Biochemist: The target is a bacterial macro domain-containing protein: MKRVSARYIDKLADNEIFVFGSNTQGAHGGGAAKMAMNFGAIYGKPFGLQGKTFAIPTIDYTKSGKMSIESIKEYVDKFLDFTKENKDKKFLVTEIGCGIAGFKVSDIAPLFKEAIKDKYDNVYLPQSFIDYLMK

The starting minibinder is: DEFLRRNNALAAEMMKFGKKHEEGYELADKFFESVYLNAGDPKKREKILAEYKKKFAELKAAN

Predicted structure:
């Protein structure tokens, strides 16, 4: 698959959406979420399109332990449905959940398995996710 | 869970304050990260809660 999102995203073309991992409260105070604020992310909005960004919750600081993979999958599925309805945009997915949230690529990449198919031709994945899914 | 209740109460106040003063969101996120990274250390998470209560009081007094 050739749809690779860059490891470091510091500028966005007009039709590009920065997809980042958020906390369920939308605090957006660190990591990719703080970078997303430069692209129009909205404090207090933990999920969905906001400015030139799309937030996918991967941490719930109101609960003990990690979010369940099942909960994250529900958000990822909604994201993928959104991308099909917004083909004029390119969605640049980051390594969501693989920082502070503490997930491995092997935990998260499988949730994006369908995104390598042609019907998701506007979804760009981190090279690490592509490598995992293609082995 | 009693720690979680106290944690969530402080977090809610910081987020509410953040609606008027964006520094509240940044402080809340640092609080969240500190607690999350020390989830296995009850003594340290109590210390973090006390520390951030003080930081939040100072932030409120400054605004």
């Amino acid at each position: 698959m050739k749809r690779v999102s860059a490891r470091y995203i510091d500028k966005l073309a007009d039709n590009e959406i920065f997809v980042f991992g958020s906390n369920t409260q939308g605090a957006h105070g660190g990591g990719a979420a703080k970078m997303a604020m430069n692209f129009g992310a909205i404090y207090g909005k933990p999920f969905g399109l906001q400015g030139k960004t799309f937030a996918i919750p991967t941490i719930d600081y109101t609960k003990s332990g990690k979010m369940s993979i099942e909960s994250i999958k529900e958000y990822v599925d909604k994201f993928l449905d959104f991308t099909k309805e917004n083909k004029d945009k390119k969605f640049l997915v980051t390594e969501i959940g693989c920082g502070i949230a503490g997930f491995k690529v092997s935990d998260i990449a499988p949730l994006f398995k369908e995104a390598i198919k042609d019907k998701y031709d506007n979804v760009y994945l981190p090279q690490s996710f592509i490598d995992y899914l293609m082995k | 869970d009693e720690f979680l209740r106290r944690n969530n109460a402080l977090a809610a106040e910081m987020m509410k304050f953040g609606k008027k003063h964006e520094e509240g969101y940044e402080l809340a996120d640092k609080f969240f990260e500190s607690v999350y990274l020390n989830a296995g250390d009850p003594k340290k998470r109590e210390k973090i809660l006390a520390e951030y209560k003080k930081k939040f009081a100072e932030l409120k007094a400054a605004n």

Structural biologist: Every structure and outcome here is computed, and none reflects a measured affinity.

Biochemist: The first round puts asparagine in place of the binder's Asp29. What does the aspartate touch?

Structural biologist: It hydrogen-bonds to the target's Asn23 and Gly30 backbone and rests against Ala27 and Gly29. With the edit, computed binding goes up, making this the reference. Asn29 keeps the packing without those bonds, so perhaps a neutral group is easier to bury here.

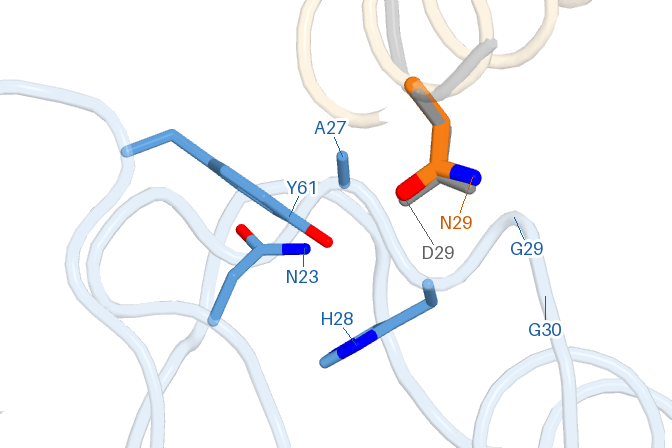
Asparagine in place of Asp29 near the target's Asn23 and Gly30, with the old side chain gray, the new orange and target residues blue. Only one of the repeated predictions is pictured each time, with dashes for its possible hydrogen bonds; the text goes by what most predictions agree on, which may be fewer bonds.

Biochemist: What about lysine in place of Met15 and tyrosine in place of Lys19?

Structural biologist: Met15 lies against the target's Gln25 and Ala27, while Lys19 has no lasting contact. The calculation strongly disfavors the pair. No reliable pose emerges, and either edit could be responsible.

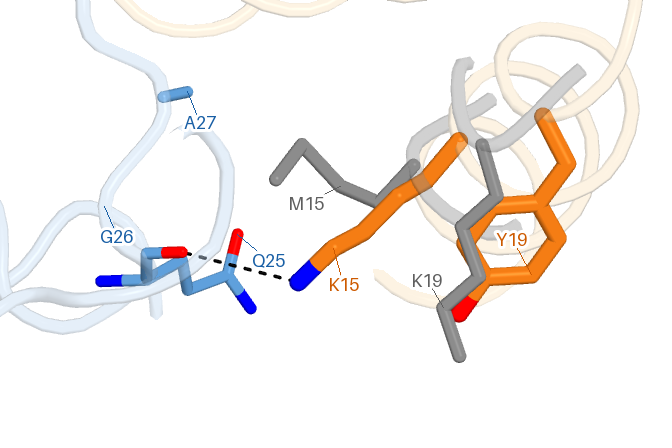
Lysine in place of Met15 and tyrosine in place of Lys19, with the target's Gln25 and Ala27.

Biochemist: And lysine in place of Met15 alone?

Structural biologist: Replacing that same contact with the target's Gln25 and Ala27 scores far below the reference, again with an uncertain pose. In these surroundings, lysine probably cannot substitute for methionine's nonpolar packing.

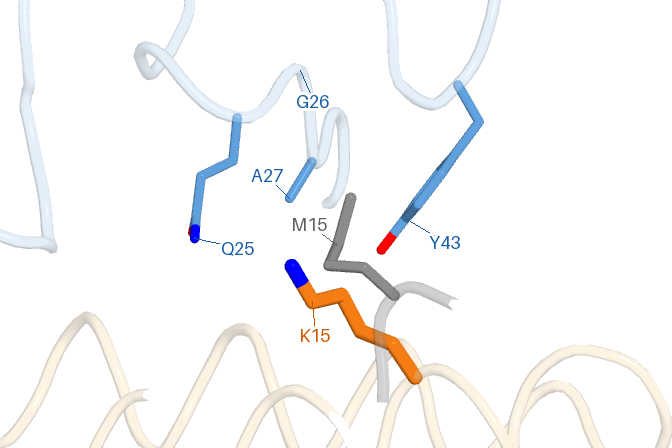
Lysine in place of Met15, near the target's Gln25, Ala27 and Tyr43.

Biochemist: Next, leucine in place of Glu22 and phenylalanine in place of Tyr36?

Structural biologist: Glu22 touches the target's Tyr43. Tyr36 sits against Ile59, Tyr61 and Ile100 and hydrogen-bonds to the Ala101 backbone. The modelled interaction gets much weaker. Both replacements keep the packing, but that bond disappears. The missing hydroxyl may matter, though it isn't tested alone.

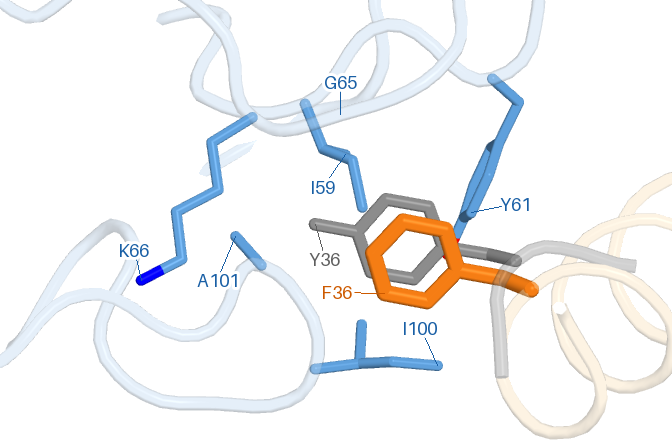
Phenylalanine in place of Tyr36, among the target's Ile59, Tyr61, Ile100 and Ala101.

Biochemist: Suppose lysine in place of Asn7 joins lysine in place of Met15 and tyrosine in place of Lys19?

Structural biologist: Asn7 grazes the target's Tyr61, Met15 meets Gln25 and Ala27, and Lys19 has no regular partner. Computed binding goes down sharply, with no dependable pose. Lys7 evidently doesn't rescue the other two.

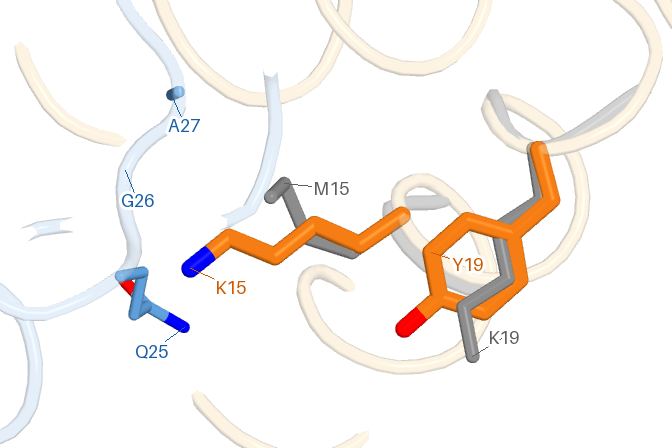
Lysine in place of Met15 and tyrosine in place of Lys19, overlaid on the earlier pose near the target's Gln25 and Ala27.

Biochemist: How about arginine in place of Asn7, serine in place of Glu22 and glutamate in place of Asn29?

Structural biologist: On the target, the originals respectively brush Tyr61, touch Tyr43, and meet Ala27 and Gly29. This scores far below the reference. Arg7 hydrogen-bonds to the target's Thr62 backbone and Glu29 to Gly29, Gly30 and Tyr61, but the binder's Asn8 loses Thr62. Restoring charge at position 29 may contribute.

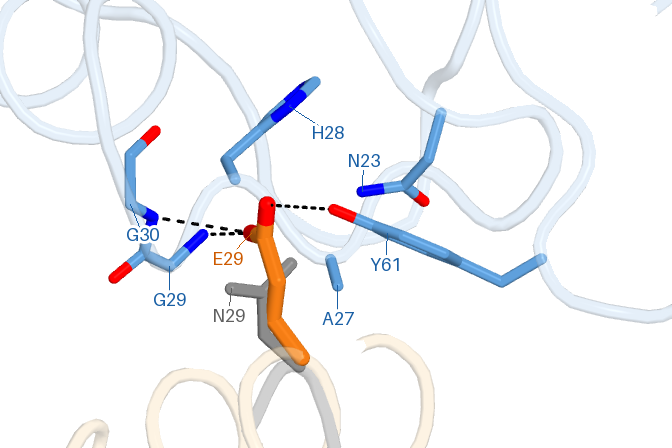
Glutamate in place of Asn29, near the target's Gly29, Gly30 and Tyr61.

Biochemist: Now lysine in place of Met15, tyrosine in place of Lys19 and arginine in place of Tyr25?

Structural biologist: Met15 contacts the target's Gln25 and Ala27, Lys19 nothing consistently, and Tyr25 the target's Tyr43. The modelled interaction gets much stronger, and this becomes the reference. All three new residues gather against Tyr43, with Lys15 also hydrogen-bonding to it and to the Gln25 backbone. Only Arg25 distinguishes this from the second round, so it makes the difference in this combination, perhaps by letting its neighbors settle around the ring.

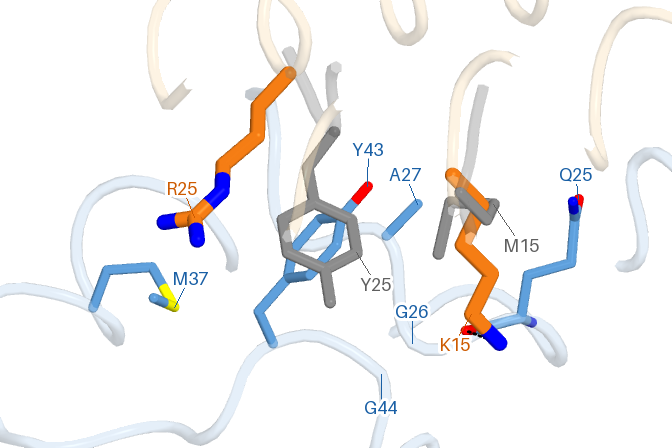
Lysine in place of Met15 and arginine in place of Tyr25, with the target's Gln25 and Tyr43.

Biochemist: What of leucine in place of Ala11, proline in place of Gly18 and glutamate in place of Phe32?

Structural biologist: Ala11 and Gly18 skim the target's Gln25 and Tyr43, respectively, and Phe32 leans on Tyr61. The calculation heavily disfavors the trio and finds no trustworthy pose. Proline could disrupt the first helix, but the edits aren't separated.

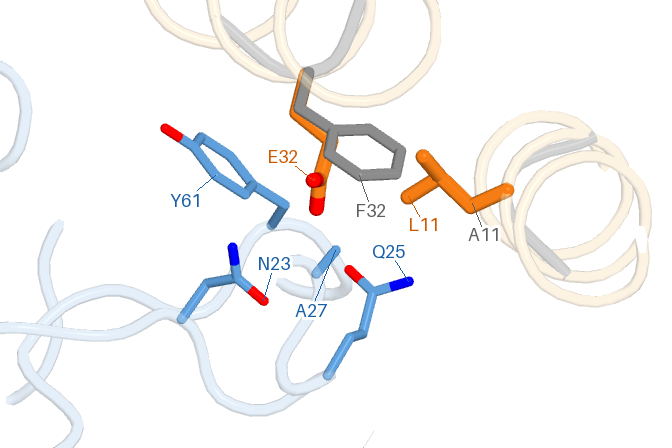
Glutamate in place of Phe32 and leucine in place of Ala11, overlaid on the earlier pose near the target's Gln25 and Tyr61.

Biochemist: And tyrosine in place of Asn8, lysine in place of Arg25 and arginine in place of Phe32?

Structural biologist: Asn8 hydrogen-bonds to the target's Thr62 backbone, Arg25 meets Tyr43, and Phe32 meets Tyr61. Computed binding goes down steeply. The pose is unresolved, possibly because three contact sites change at once.

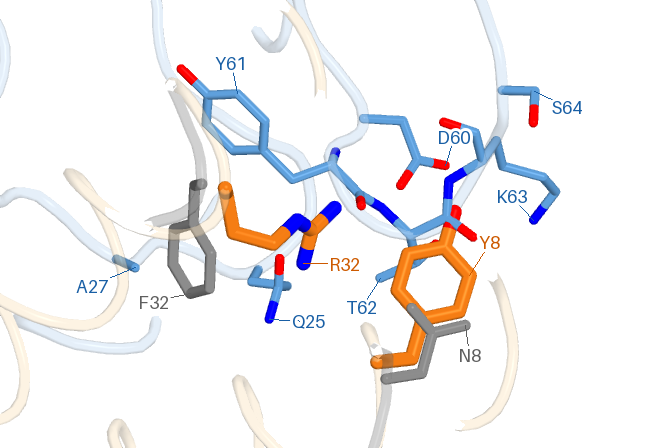
Tyrosine in place of Asn8 and arginine in place of Phe32, overlaid on the earlier pose near the target's Tyr61 and Thr62.

Biochemist: Then isoleucine in place of Lys15 and methionine in place of Phe32?

Structural biologist: Lys15 hydrogen-bonds to the target's Gln25 and Tyr43, and Phe32 touches Tyr61. The pair scores above the reference and replaces it. Ile15 nestles against the target's Gln25, Ala27 and Tyr43, Met32 retains Tyr61, and Tyr19 gains Gly44. Closer nonpolar packing is plausible, though neither edit earns separate credit.

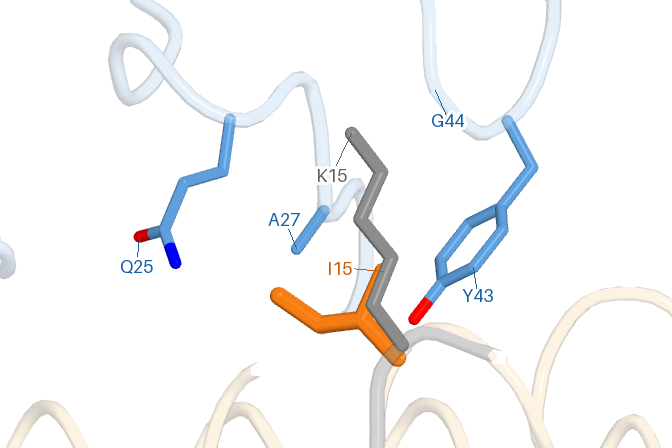
Isoleucine in place of Lys15, beside the target's Gln25, Ala27 and Tyr43.

Biochemist: What does tyrosine in place of Asn8 do by itself?

Structural biologist: Asn8 both touches and hydrogen-bonds to the target's Thr62. The modelled interaction gets weaker. Tyr8 keeps only the packing, and Tyr19 loses the target's Gly44. A small amide probably suits that backbone better.

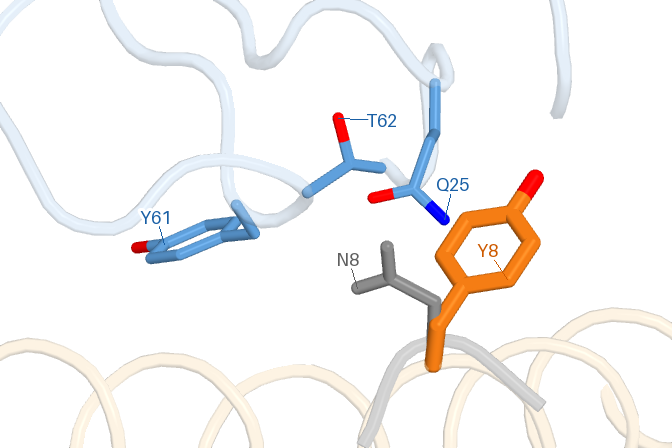
Tyrosine in place of Asn8, near the target's Thr62.

Biochemist: How about methionine in place of Leu4 and tyrosine in place of Ile15?

Structural biologist: Leu4 covers the target's Thr62 and Lys63, and Ile15 its Gln25, Ala27 and Tyr43. The result scores far below the reference, without a convincing pose. A ring at position 15 may be too bulky, though Met4 could also contribute.

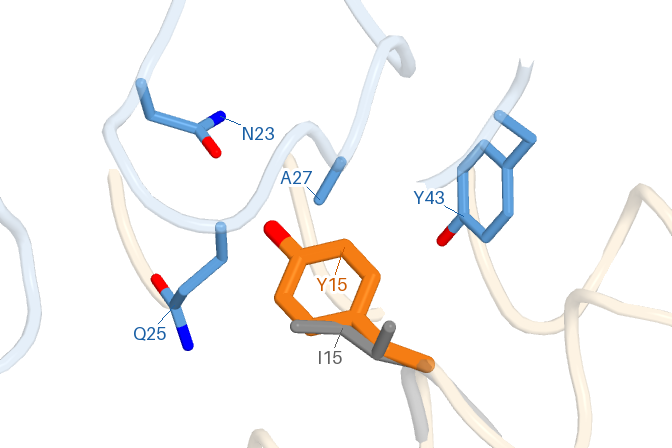
Tyrosine in place of Ile15, overlaid on the earlier pose near the target's Gln25, Ala27 and Tyr43.

Biochemist: And valine in place of Leu4 with methionine in place of Tyr36?

Structural biologist: Leu4 contacts the target's Thr62 and Lys63, while Tyr36 lies among Ile59, Tyr61 and Ile100, bonded to Ala101. Computed binding goes down. The shorter Val4 scarcely reaches Thr62, and Asn8 loses its hydrogen bond. Met36 gains the target's Gly65 but loses Ala101. Either site could be responsible.

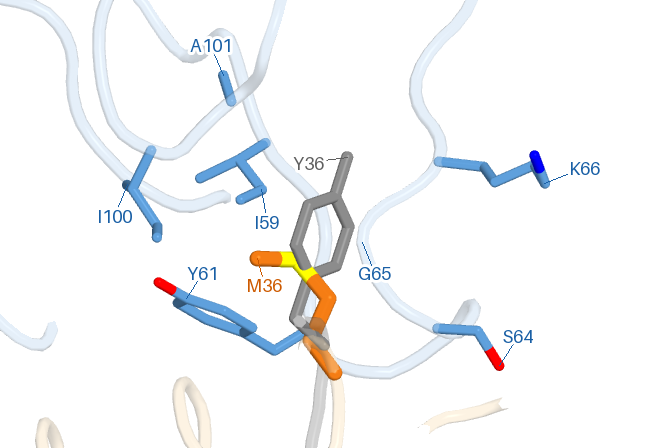
Methionine in place of Tyr36, near the target's Gly65, Ile100 and Ala101.

Biochemist: What about leucine in place of Arg25?

Structural biologist: Arg25 rests on the target's Tyr43. The calculation strongly disfavors the edit. Leu25 still touches that ring, and Tyr19 loses the target's Gly44. Contacts hardly explain so large a drop, but arginine's flat, charged tip may suit an aromatic face.

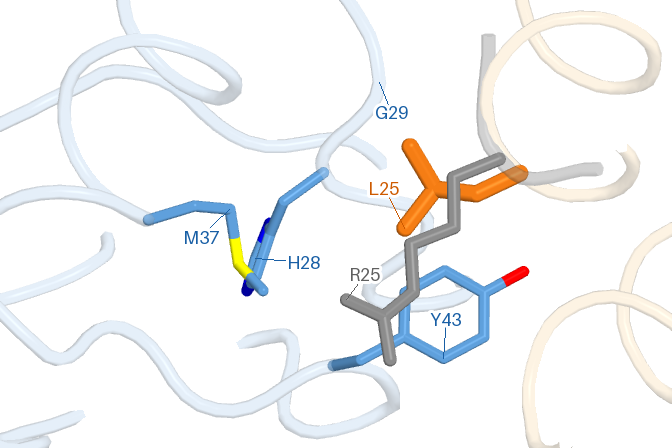
Leucine in place of Arg25, beside the target's Tyr43.

Biochemist: Next, glutamate in place of Met32 and asparagine in place of Tyr36?

Structural biologist: Both originals touch the target's Tyr61, and Tyr36 also reaches Ile59, Ile100 and Ala101. The modelled interaction gets far weaker. The binder shifts, with Glu32 hydrogen-bonding to Tyr61 and Asn36 only brushing the target's Gly31 and Ile100. Lost hydrophobic packing is a likely cause.

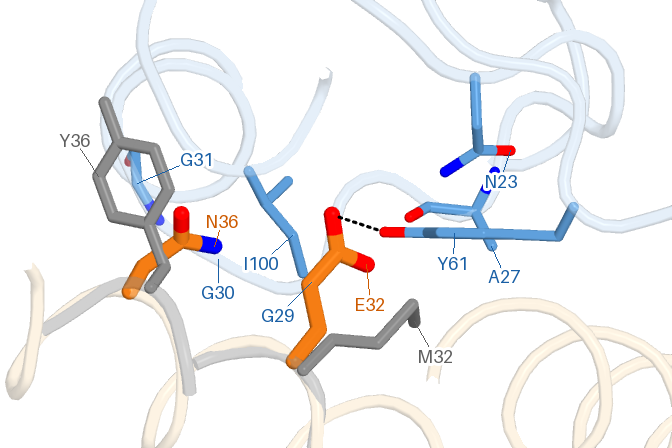
Asparagine in place of Tyr36 and glutamate in place of Met32 near the target's Tyr61 and Ile100, with the old binder overlaid on the new pose.

Biochemist: Suppose we take aspartate in place of Leu4 and tryptophan in place of both Ile15 and Gly18?

Structural biologist: Leu4 meets the target's Thr62 and Lys63, Ile15 spans Gln25, Ala27 and Tyr43, and Gly18 grazes Tyr43. Computed binding goes down greatly, leaving no credible pose. Two large rings may crowd Tyr43, and aspartate sacrifices a nonpolar contact.

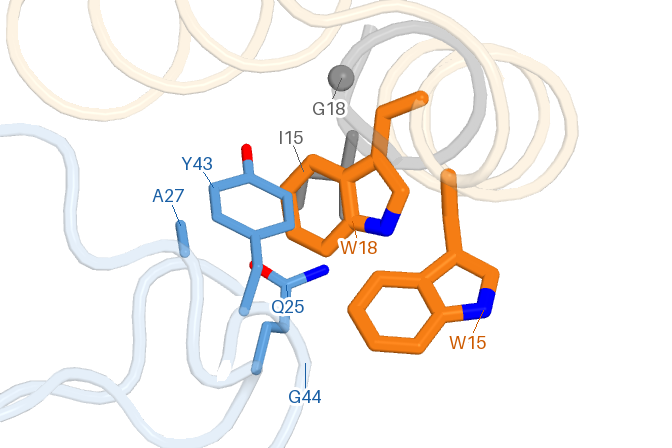
Tryptophan in place of both Ile15 and Gly18, near the target's Gln25 and Tyr43.

Biochemist: And valine in place of Glu33?

Structural biologist: Glu33 lies against the target's Ile100. The variant scores about level with the reference, which stays. Val33 keeps that contact, suggesting the charge is dispensable.

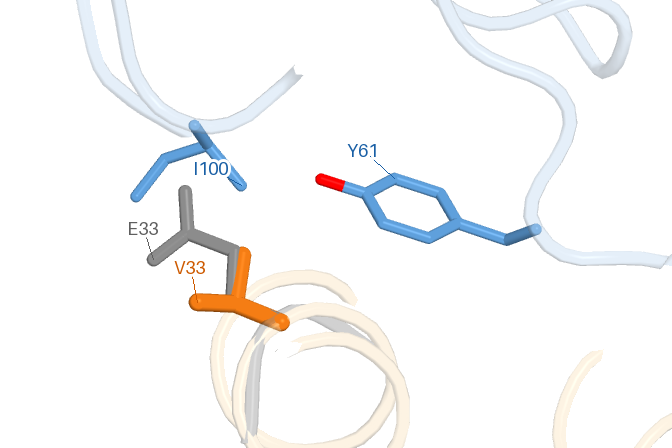
Valine in place of Glu33, beside the target's Ile100.

Biochemist: What of valine in place of Gly18 and aspartate in place of Glu33?

Structural biologist: Gly18 skims the target's Tyr43, and Glu33 touches Ile100. The pair is heavily disfavored by the calculation, and its pose is unclear. Position 18 may lack room, or aspartate may fit poorly beside Ile100.

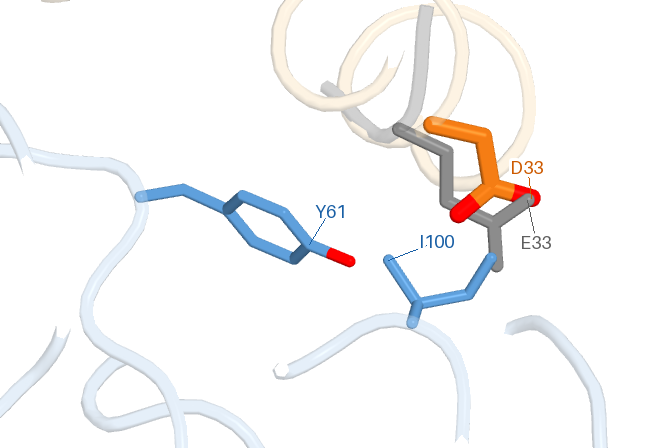
Aspartate in place of Glu33, overlaid on the earlier pose near the target's Ile100.

Biochemist: And phenylalanine in place of Arg25?

Structural biologist: Arg25 sits against the target's Tyr43. Computed binding goes down. Phe25 reaches Tyr43 and Gly44, and Asn29 gains a hydrogen bond to the target's Asn23, but Ile15 and Tyr19 both lose Tyr43. The ring seems to displace its neighbors.

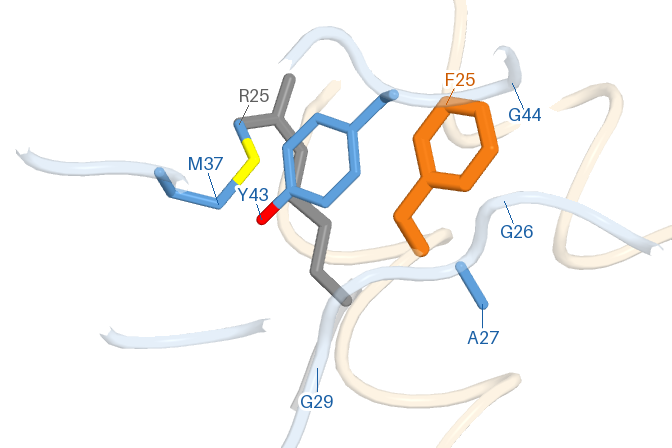
Phenylalanine in place of Arg25, beside the target's Tyr43 and Gly44.

Biochemist: Which design is best overall?

Structural biologist: The tenth round's, carrying Ile15, Tyr19, Arg25, Asn29 and Met32. It scores far above the start, with a confidently predicted interface: DEFLRRNNALAAEMIKFGYKHEEGRELANKFMESVYLNAGDPKKREKILAEYKKKFAELKAAN

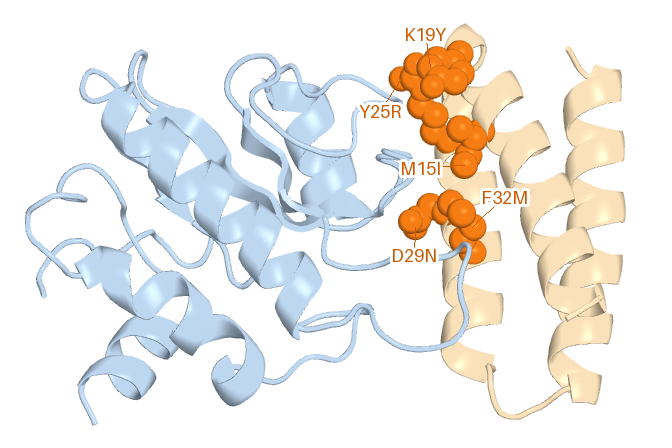
The final complex, with the target pale blue, the binder pale orange and side chains differing from the start as orange spheres.

Biochemist: So what does this target want from a binder?

Structural biologist: The predictions favor surrounding its Tyr43 with the binder's Ile15, Tyr19 and Arg25, where arginine outperforms leucine and phenylalanine. They favor neutral Asn29 against the target's Gly29, nonpolar Met32 against Tyr61, and Tyr36 among Ile59, Tyr61 and Ile100, hydrogen-bonded to Ala101. The binder's Leu4 and Asn8 hold the target's Thr62 loop. Glu26 forms a salt bridge with the target's Lys34 but is never varied, and position 33 accepts glutamate or valine.

They argue against tyrosine at binder position 8, and against lysine at 15 while Tyr25 remains. More tentatively, since these edits come only in combinations, they discourage rings at 15, charge at 32, and replacing Leu4, Gly18 or Tyr36.